The target was a bacterial plasmid stabilization protein, possibly a single domain of it.

Target sequence: MLYKIVLTRVAEKEYGYLFKHNRPIFERVKKALHSIALDPYQGKPLKLKLKGKWSYRVGMYRIIYSIDNNILTVFILDIGHRREVYR

Starting nanobody, numbered sequentially rather than by an antibody scheme: QVQLQESGGGLVQAGGSLRLSCAASGSGIRIFAAGWYRQAPGKQRELVAHSLSPRLIFYADSVKGRFTISRDNAKNTVYLQMNSLKPEDTAVYYCNADIFPSRRSAAEYWGQGTQVTVSS

Predicted complex (target, then binder):
Amino acid sequence: MLYKIVLTRVAEKEYGYLFKHNRPIFERVKKALHSIALDPYQGKPLKLKLKGKWSYRVGMYRIIYSIDNNILTVFILDIGHRREVYR
Amino acid sequence: QVQLQESGGGLVQAGGSLRLSCAASGSGIRIFAAGWYRQAPGKQRELVAHSLSPRLIFYADSVKGRFTISRDNAKNTVYLQMNSLKPEDTAVYYCNADIFPSRRSAAEYWGQGTQVTVSS
């Protein structure tokens, strides 16, 4: 099942930063977005205050997202360095 | 099978304009992301413009303000409008796209390239 990927403004800001300043990581994140589109349930479900959201690891970075099966869409909520995302 | 075909290249004088097109063929396909790259003789291929979505668009510094990437998802076609062309823009221009549906990693496709030559 193929999901549409939609970046929030927060995720777009970080994605744009990676494109401009860290092309190796940008390319890995792009590949991860494709993998998430193919199967968003391969990530880890988050709990407690983040219940209903998911996390996908890309080296020292994490992609935080939610899944809406009614419209077959994954909303990319944040892309950030592990230390910063969980602060 | 998916194929990308560029068109619109050619010879143009400095200061001129060209519009490149990249048509994706295939049944039931959807462009996920698309970009334009270029390669001049003796140089590495470089990214010129990248579109992940209609509003998430990036340009190389060397072309900002002069080049505009756009796409028509109904026609599965990506465009590069090139204005104020300079001799240093001379290169073979390649279309690159991630296209659904595909089970292959990244599902990345490349066109054959179109020559752009800018004379002084």

Nothing here was measured; every structure and every effect on binding is a prediction.

## Candidate 1: R55F+F58Q

With R55F+F58Q, predicted binding came out far weaker than for the starting design, which remained the incumbent. In the binder's CDR2, Arg55 had formed a salt bridge with target Glu12, despite the like charge of target Arg9 nearby, and Phe58 had rested against target Gly16 and Phe19. The variant could not be placed reliably on the target. Losing either the charge pair or the hydrophobic contact might explain this, but the edits were not separated.

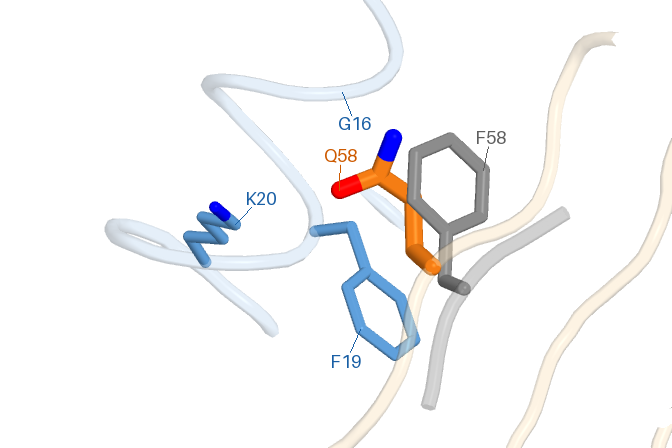
F58Q beside target Gly16, Phe19 and Lys20, with the old side chain gray, the new one orange and target residues blue, as in all close-ups. Dashes in these pictures mark polar contacts in a single prediction; the text follows the consensus of the predictions, so the two can differ.

## Candidate 2: F32Y

Given F32Y, modelled binding stayed about level, and the incumbent was kept. Phe32 in the binder's CDR1 had lain against target Ile5 and Leu33; the tyrosine met Ile5, His34 and Ala37. Elsewhere, binder Leu47 and Leu52 gained contacts while Arg55 lost its salt bridge. The added hydroxyl seemed tolerated but brought no net benefit.

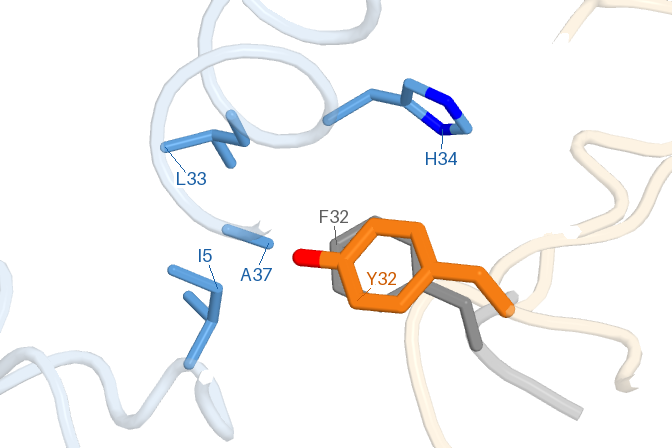
F32Y with target Ile5, Leu33, His34 and Ala37.

## Candidate 3: D98E

With D98E, predicted binding went up sharply, and this candidate became the incumbent. Asp98 in the binder's CDR3 had only grazed target Lys30. Glutamate formed a salt bridge with that lysine, hydrogen-bonded to target His34, and lay against both of them and Lys31. One extra methylene probably brought the same negative charge within reach of its partners. In the binder's framework, Leu47 also gained a backbone hydrogen bond to target Arg23 and contact with target Phe26.

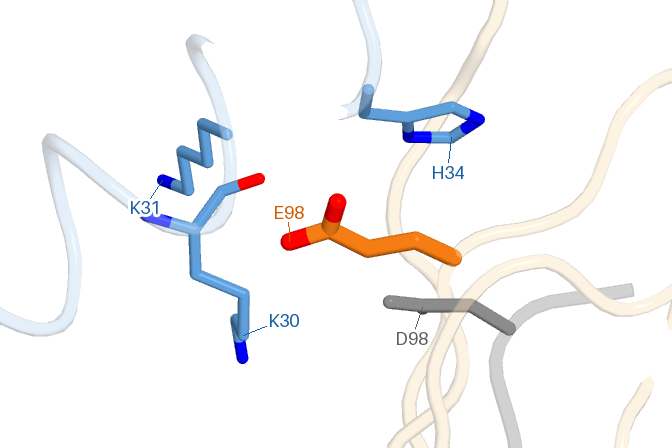
D98E with target Lys30, Lys31 and His34.

## Candidate 4: S105M

The S105M variant's computed affinity seemed about the same as the incumbent's, so the edit was not kept. Serine and methionine at this binder CDR3 position both merely brushed target Leu38. A longer hydrophobic side chain evidently found little to bury itself against.

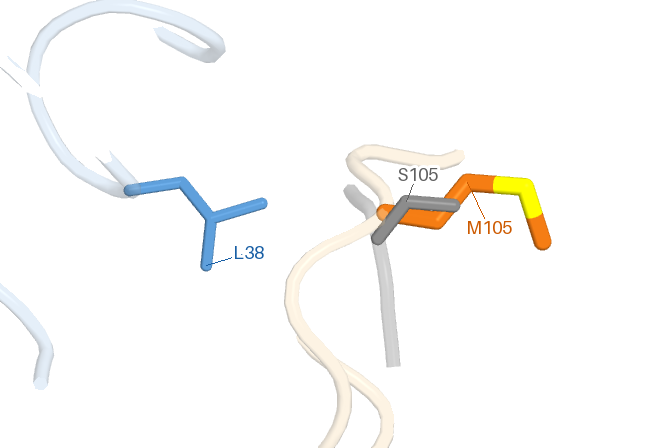
S105M near target Leu38.

## Candidate 5: H50Y

H50Y was predicted to be a large impairment and was discarded. His50 in the binder's CDR2 had hydrogen-bonded to target Tyr15 while nestling among Tyr15, Phe19, Phe26 and Lys30. Tyrosine kept only a faint contact with Phe19, and the binder shifted. Hydrogen bonds from framework Tyr37 to target Glu27 and Lys30 disappeared, as did the one from binder Leu47 to target Arg23. The larger ring probably could not fit the site, and new contacts from binder Leu52 and Arg55 did not compensate.

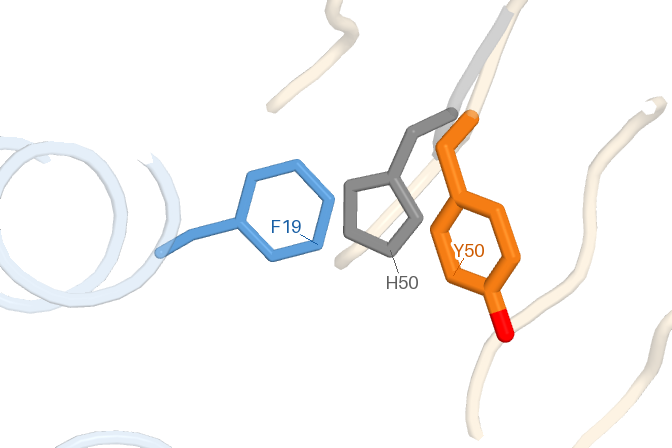
H50Y near target Phe19, with the earlier binder laid onto the variant's pose.

## Candidate 6: L56V+F58L

With L56V+F58L, modelled binding came out stronger, and the pair joined D98E in the incumbent. In the binder's CDR2, Leu56 had touched target Glu12, whereas valine also reached Tyr15. Leu58 preserved the old phenylalanine's contacts with target Tyr15, Gly16 and Phe19 and added Phe26. Binder Arg55 gained a hydrogen bond to the backbone of target Leu7, and binder Ala106 met target Leu38. Smaller hydrophobic side chains may have let the loop settle more snugly, though neither edit could be credited alone.

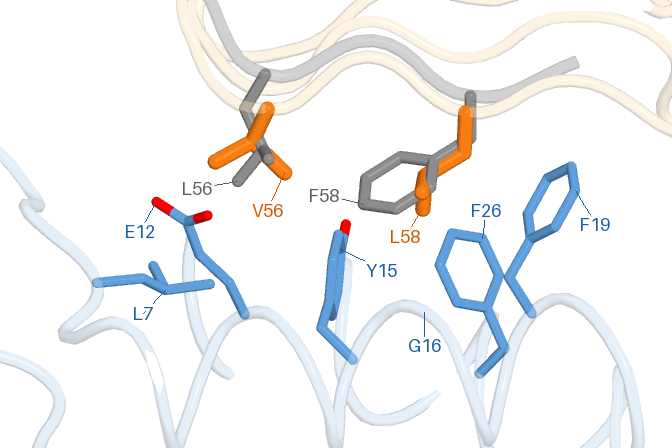
L56V+F58L with target Leu7, Glu12, Tyr15, Gly16, Phe19 and Phe26.

## Candidate 7: H50V

Given H50V, predicted binding dropped steeply, and the incumbent stood. No dependable binding arrangement emerged. Valine could neither reproduce the hydrogen bond from binder His50 to target Tyr15 nor, presumably, fill the space beside target Phe19, Phe26 and Lys30. Together with H50Y, this suggested that the site needed histidine's particular combination of size, flat shape and polarity.

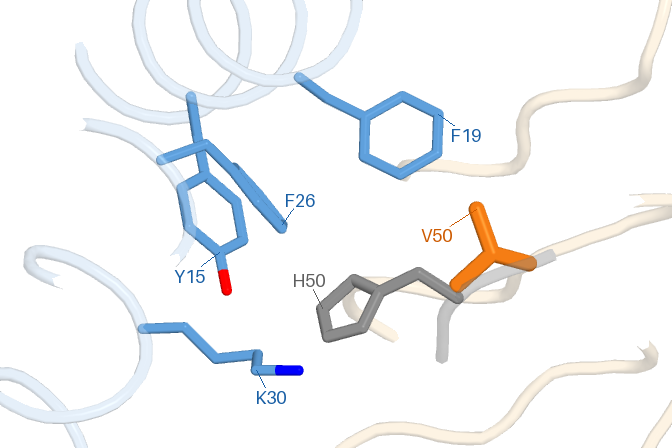
H50V with target Tyr15, Phe19, Phe26 and Lys30.

## Candidate 8: F32W

With F32W, expected binding went down, and the edit was dropped. Binder Phe32 by now touched target Ile5, Leu33, His34 and Ala37. Tryptophan kept all but Ala37, while binder Glu98 lost contact with target Lys31. Since tyrosine had been tolerated, the patch appeared to suit a single aromatic ring better than a bulky fused pair.

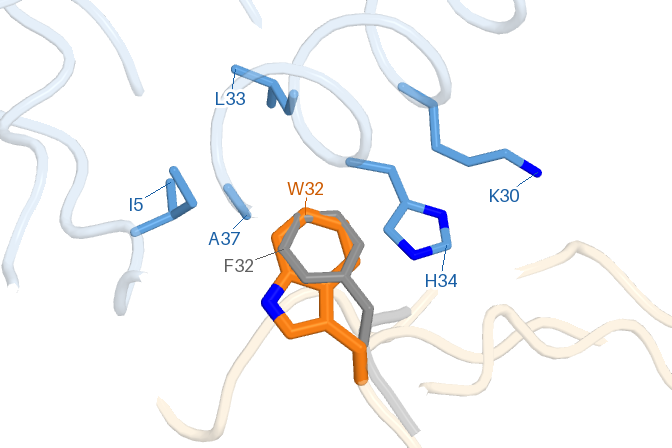
F32W with target Ile5, Lys30, Leu33, His34 and Ala37.

## Candidate 9: R55Y

The R55Y variant's predicted affinity was lower than the incumbent's, so arginine stayed. Binder Arg55 had supplied both the salt bridge to target Glu12 and the hydrogen bond to the backbone of target Leu7. Tyrosine made neither and only skimmed Glu12, and binder Ala106 lost contact with target Leu38. Arginine's polar interactions apparently outweighed any repulsion from target Arg9.

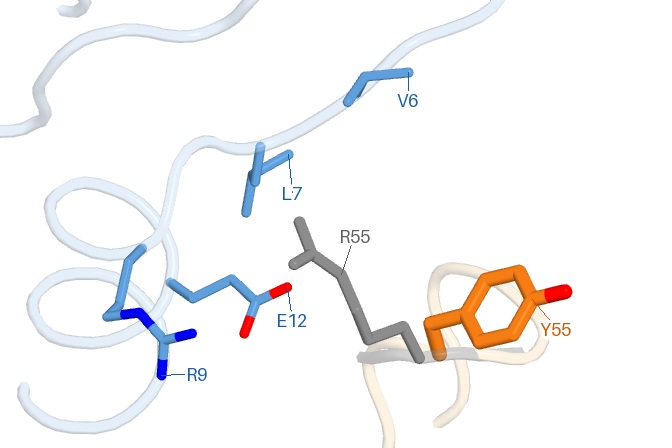
R55Y with target Val6, Leu7, Arg9 and Glu12.

## Candidate 10: R30E

R30E registered as a predicted improvement and was carried into the incumbent. At this binder CDR1 position, arginine and glutamate alike made only glancing contact with target Leu2, so direct contacts did not explain the gain. Elsewhere, the backbone of binder Ile99 acquired a hydrogen bond to target His34, while binder Glu98 and Ala106 lost touch with target Lys31 and Leu38, respectively. The charge reversal may have suited a target rich in lysine and arginine.

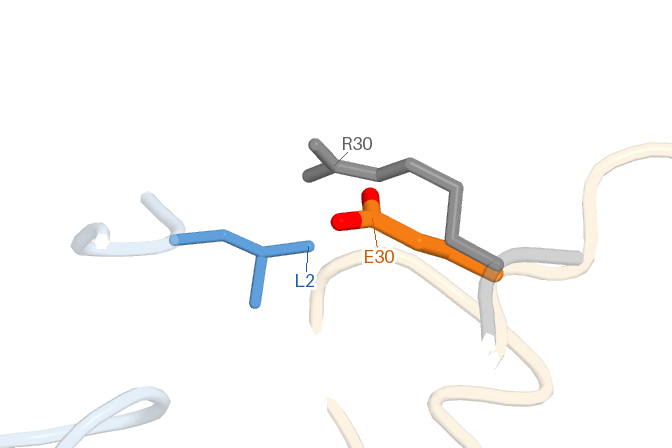
R30E near target Leu2.

## Candidate 11: L58I+I99K

With L58I+I99K, computed binding came out far weaker than for the incumbent, and both edits were discarded. Binder Leu58 had covered target Tyr15, Gly16 and Phe19, and Ile99 in CDR3 had bonded through its backbone to target His34. The variant's position on the target was too uncertain to yield contacts. Isoleucine's branch near the backbone might have fitted poorly, or lysine might have been repelled by the basic target; the pair could not distinguish these possibilities.

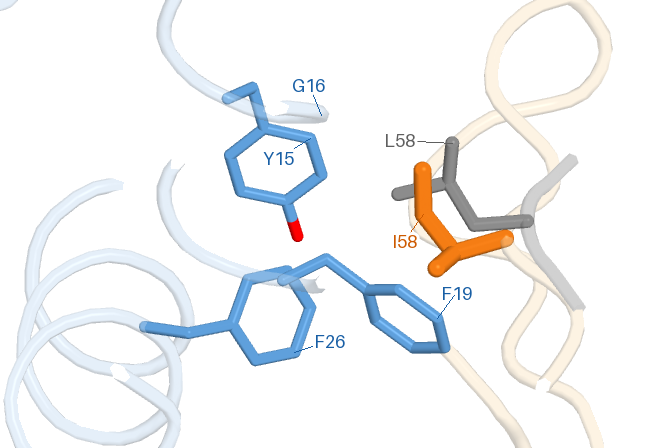
L58I with target Tyr15, Gly16, Phe19 and Phe26, the variant laid onto the earlier design's pose.

## Candidate 12: R104I

Given R104I, modelled binding fell, and the incumbent was retained. Both side chains sat at the fringe of the binder's CDR3, scarcely reaching target Leu38. Binder Ile99 lost its hydrogen bond to target His34 and binder Tyr37 lost some contact with target Glu27, although binder Leu58 and Glu98 gained contacts. The cost was probably indirect, and removing a positive charge was evidently not enough to help.

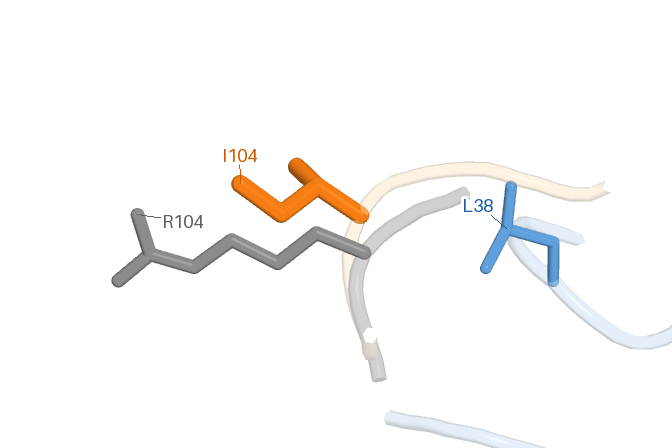
R104I near target Leu38.

## Candidate 13: A106R

With A106R, predicted binding went down, so alanine was kept. Ala106 in the binder's CDR3 had sat against target His34, but arginine found no consistent partner. The hydrogen bond from binder Ile99 to His34 also vanished, though binder Leu52 gained contact with target Leu33. A long, positive side chain seemed ill suited to a spot that a methyl group had served.

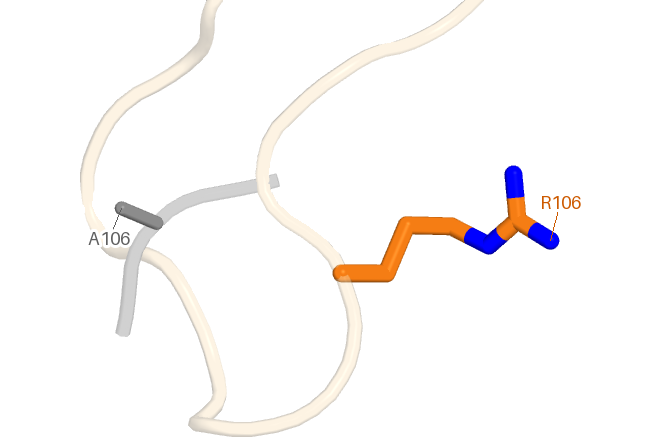
A106R, with the earlier binder laid onto the variant's pose and no target residue close enough to draw.

## Candidate 14: L52I

The L52I variant's expected affinity was about the same as the incumbent's, and the edit was not adopted. Leu52 in the binder's CDR2 had touched target Leu7 and Tyr15; isoleucine kept Tyr15 and exchanged Leu7 for Leu33. Trading one hydrophobic neighbor for another apparently cost nothing.

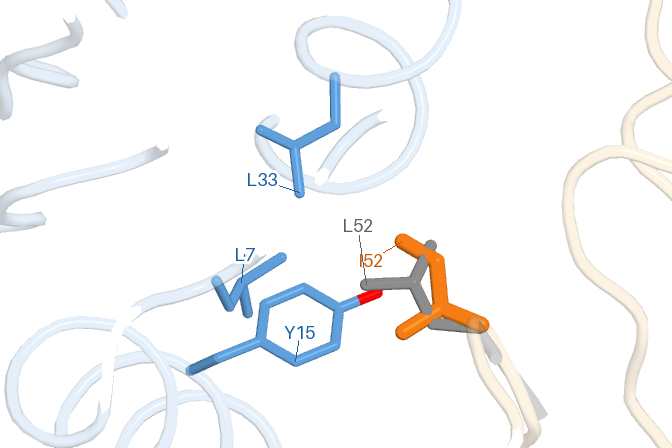
L52I with target Leu7, Tyr15 and Leu33.

## Candidate 15: F32K+A106T

F32K+A106T amounted to a large predicted impairment, leaving the incumbent in place. Binder Lys32 abandoned the phenylalanine's patch of target Ile5, Leu33, His34 and Ala37 and touched only Leu2. Binder Thr106 hardly reached target His34. The salt bridge from binder Glu98 to target Lys30 was lost, along with the hydrogen bond from binder Ile99 to His34. Putting a charge in place of a ring on a largely hydrophobic patch was a plausible cause, but threonine may have contributed.

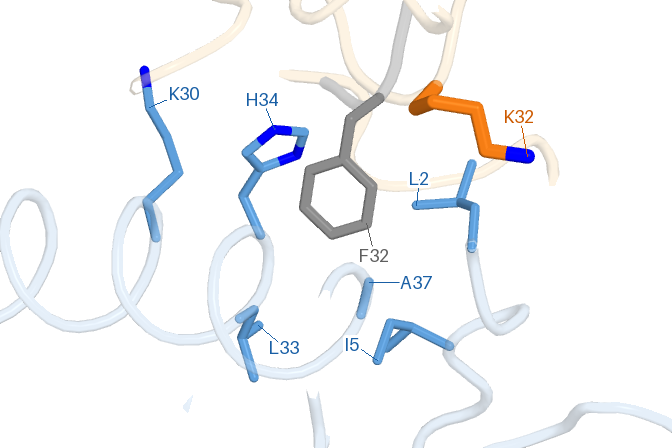
F32K with target Leu2, Ile5, Lys30, Leu33, His34 and Ala37.

## Candidate 16: A107V

With A107V, predicted binding came out far weaker than for the incumbent, and the edit was rejected. Alanine and valine at this binder CDR3 position both made only slight contact with target His34. Binder Tyr37 lost some contact with target Glu27, binder Lys64 approached the like-charged target Lys20, and binder Phe100 gained target Ala37. These modest changes did not account for so large a decline; valine's branching may have disturbed the loop.

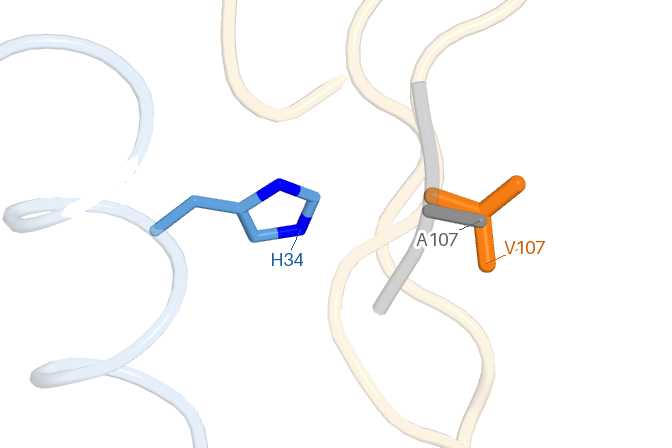
A107V near target His34.

## What the predictions favored

The best design carried R30E+L56V+F58L+D98E. It had a confidently modelled interface and was predicted to bind far more strongly than the starting nanobody.

Final sequence: QVQLQESGGGLVQAGGSLRLSCAASGSGIEIFAAGWYRQAPGKQRELVAHSLSPRVILYADSVKGRFTISRDNAKNTVYLQMNSLKPEDTAVYYCNAEIFPSRRSAAEYWGQGTQVTVSS

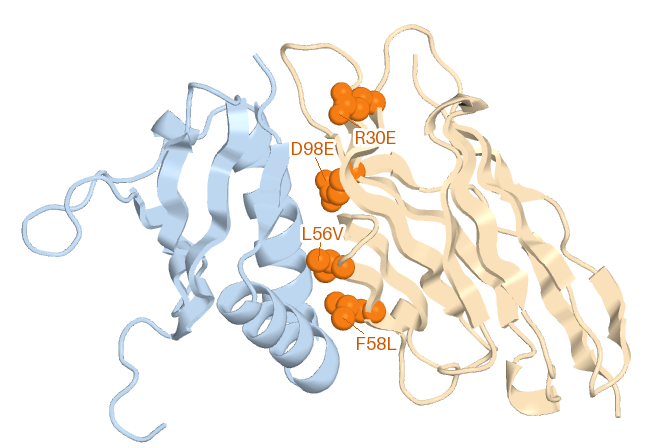
The whole final complex, with the target pale blue, the binder pale orange and side chains that differ from the start as orange spheres.

The predictions favored acidic and polar partners for the target's helical stretch from Glu27 to His34. Binder Glu98, the largest single gain, had the reach to engage target Lys30 and His34. Binder Glu108 formed salt bridges with target Lys30 and Lys31, and binder Tyr37, Asn96 and the Ile99 backbone added hydrogen bonds along the same stretch. At binder position 30, glutamate was preferred to arginine, for less certain reasons.

The target's aromatic surface of Tyr15, Phe19 and Phe26 favored histidine at binder position 50, surrounded by moderately sized aliphatic residues: Leu47, leucine or isoleucine at 52, and Val56 with Leu58, which were tested as a pair. Target Glu12 and the Leu7 backbone favored arginine at binder position 55. The patch around target Ile5, Leu33 and Ala37 suited phenylalanine or tyrosine at binder position 32, while binder Phe100 covered target Leu2, His34 and Leu38.

The predictions argued against tyrosine or valine at binder position 50, an aromatic residue at 55, tryptophan and probably lysine at 32, and larger replacements for the alanines at 106 and 107. Hydrophobic edits at 104 and 105 gained nothing from target Leu38, and the one at 104 weakened predicted binding, so even positions with little direct contact could not be assumed free to change.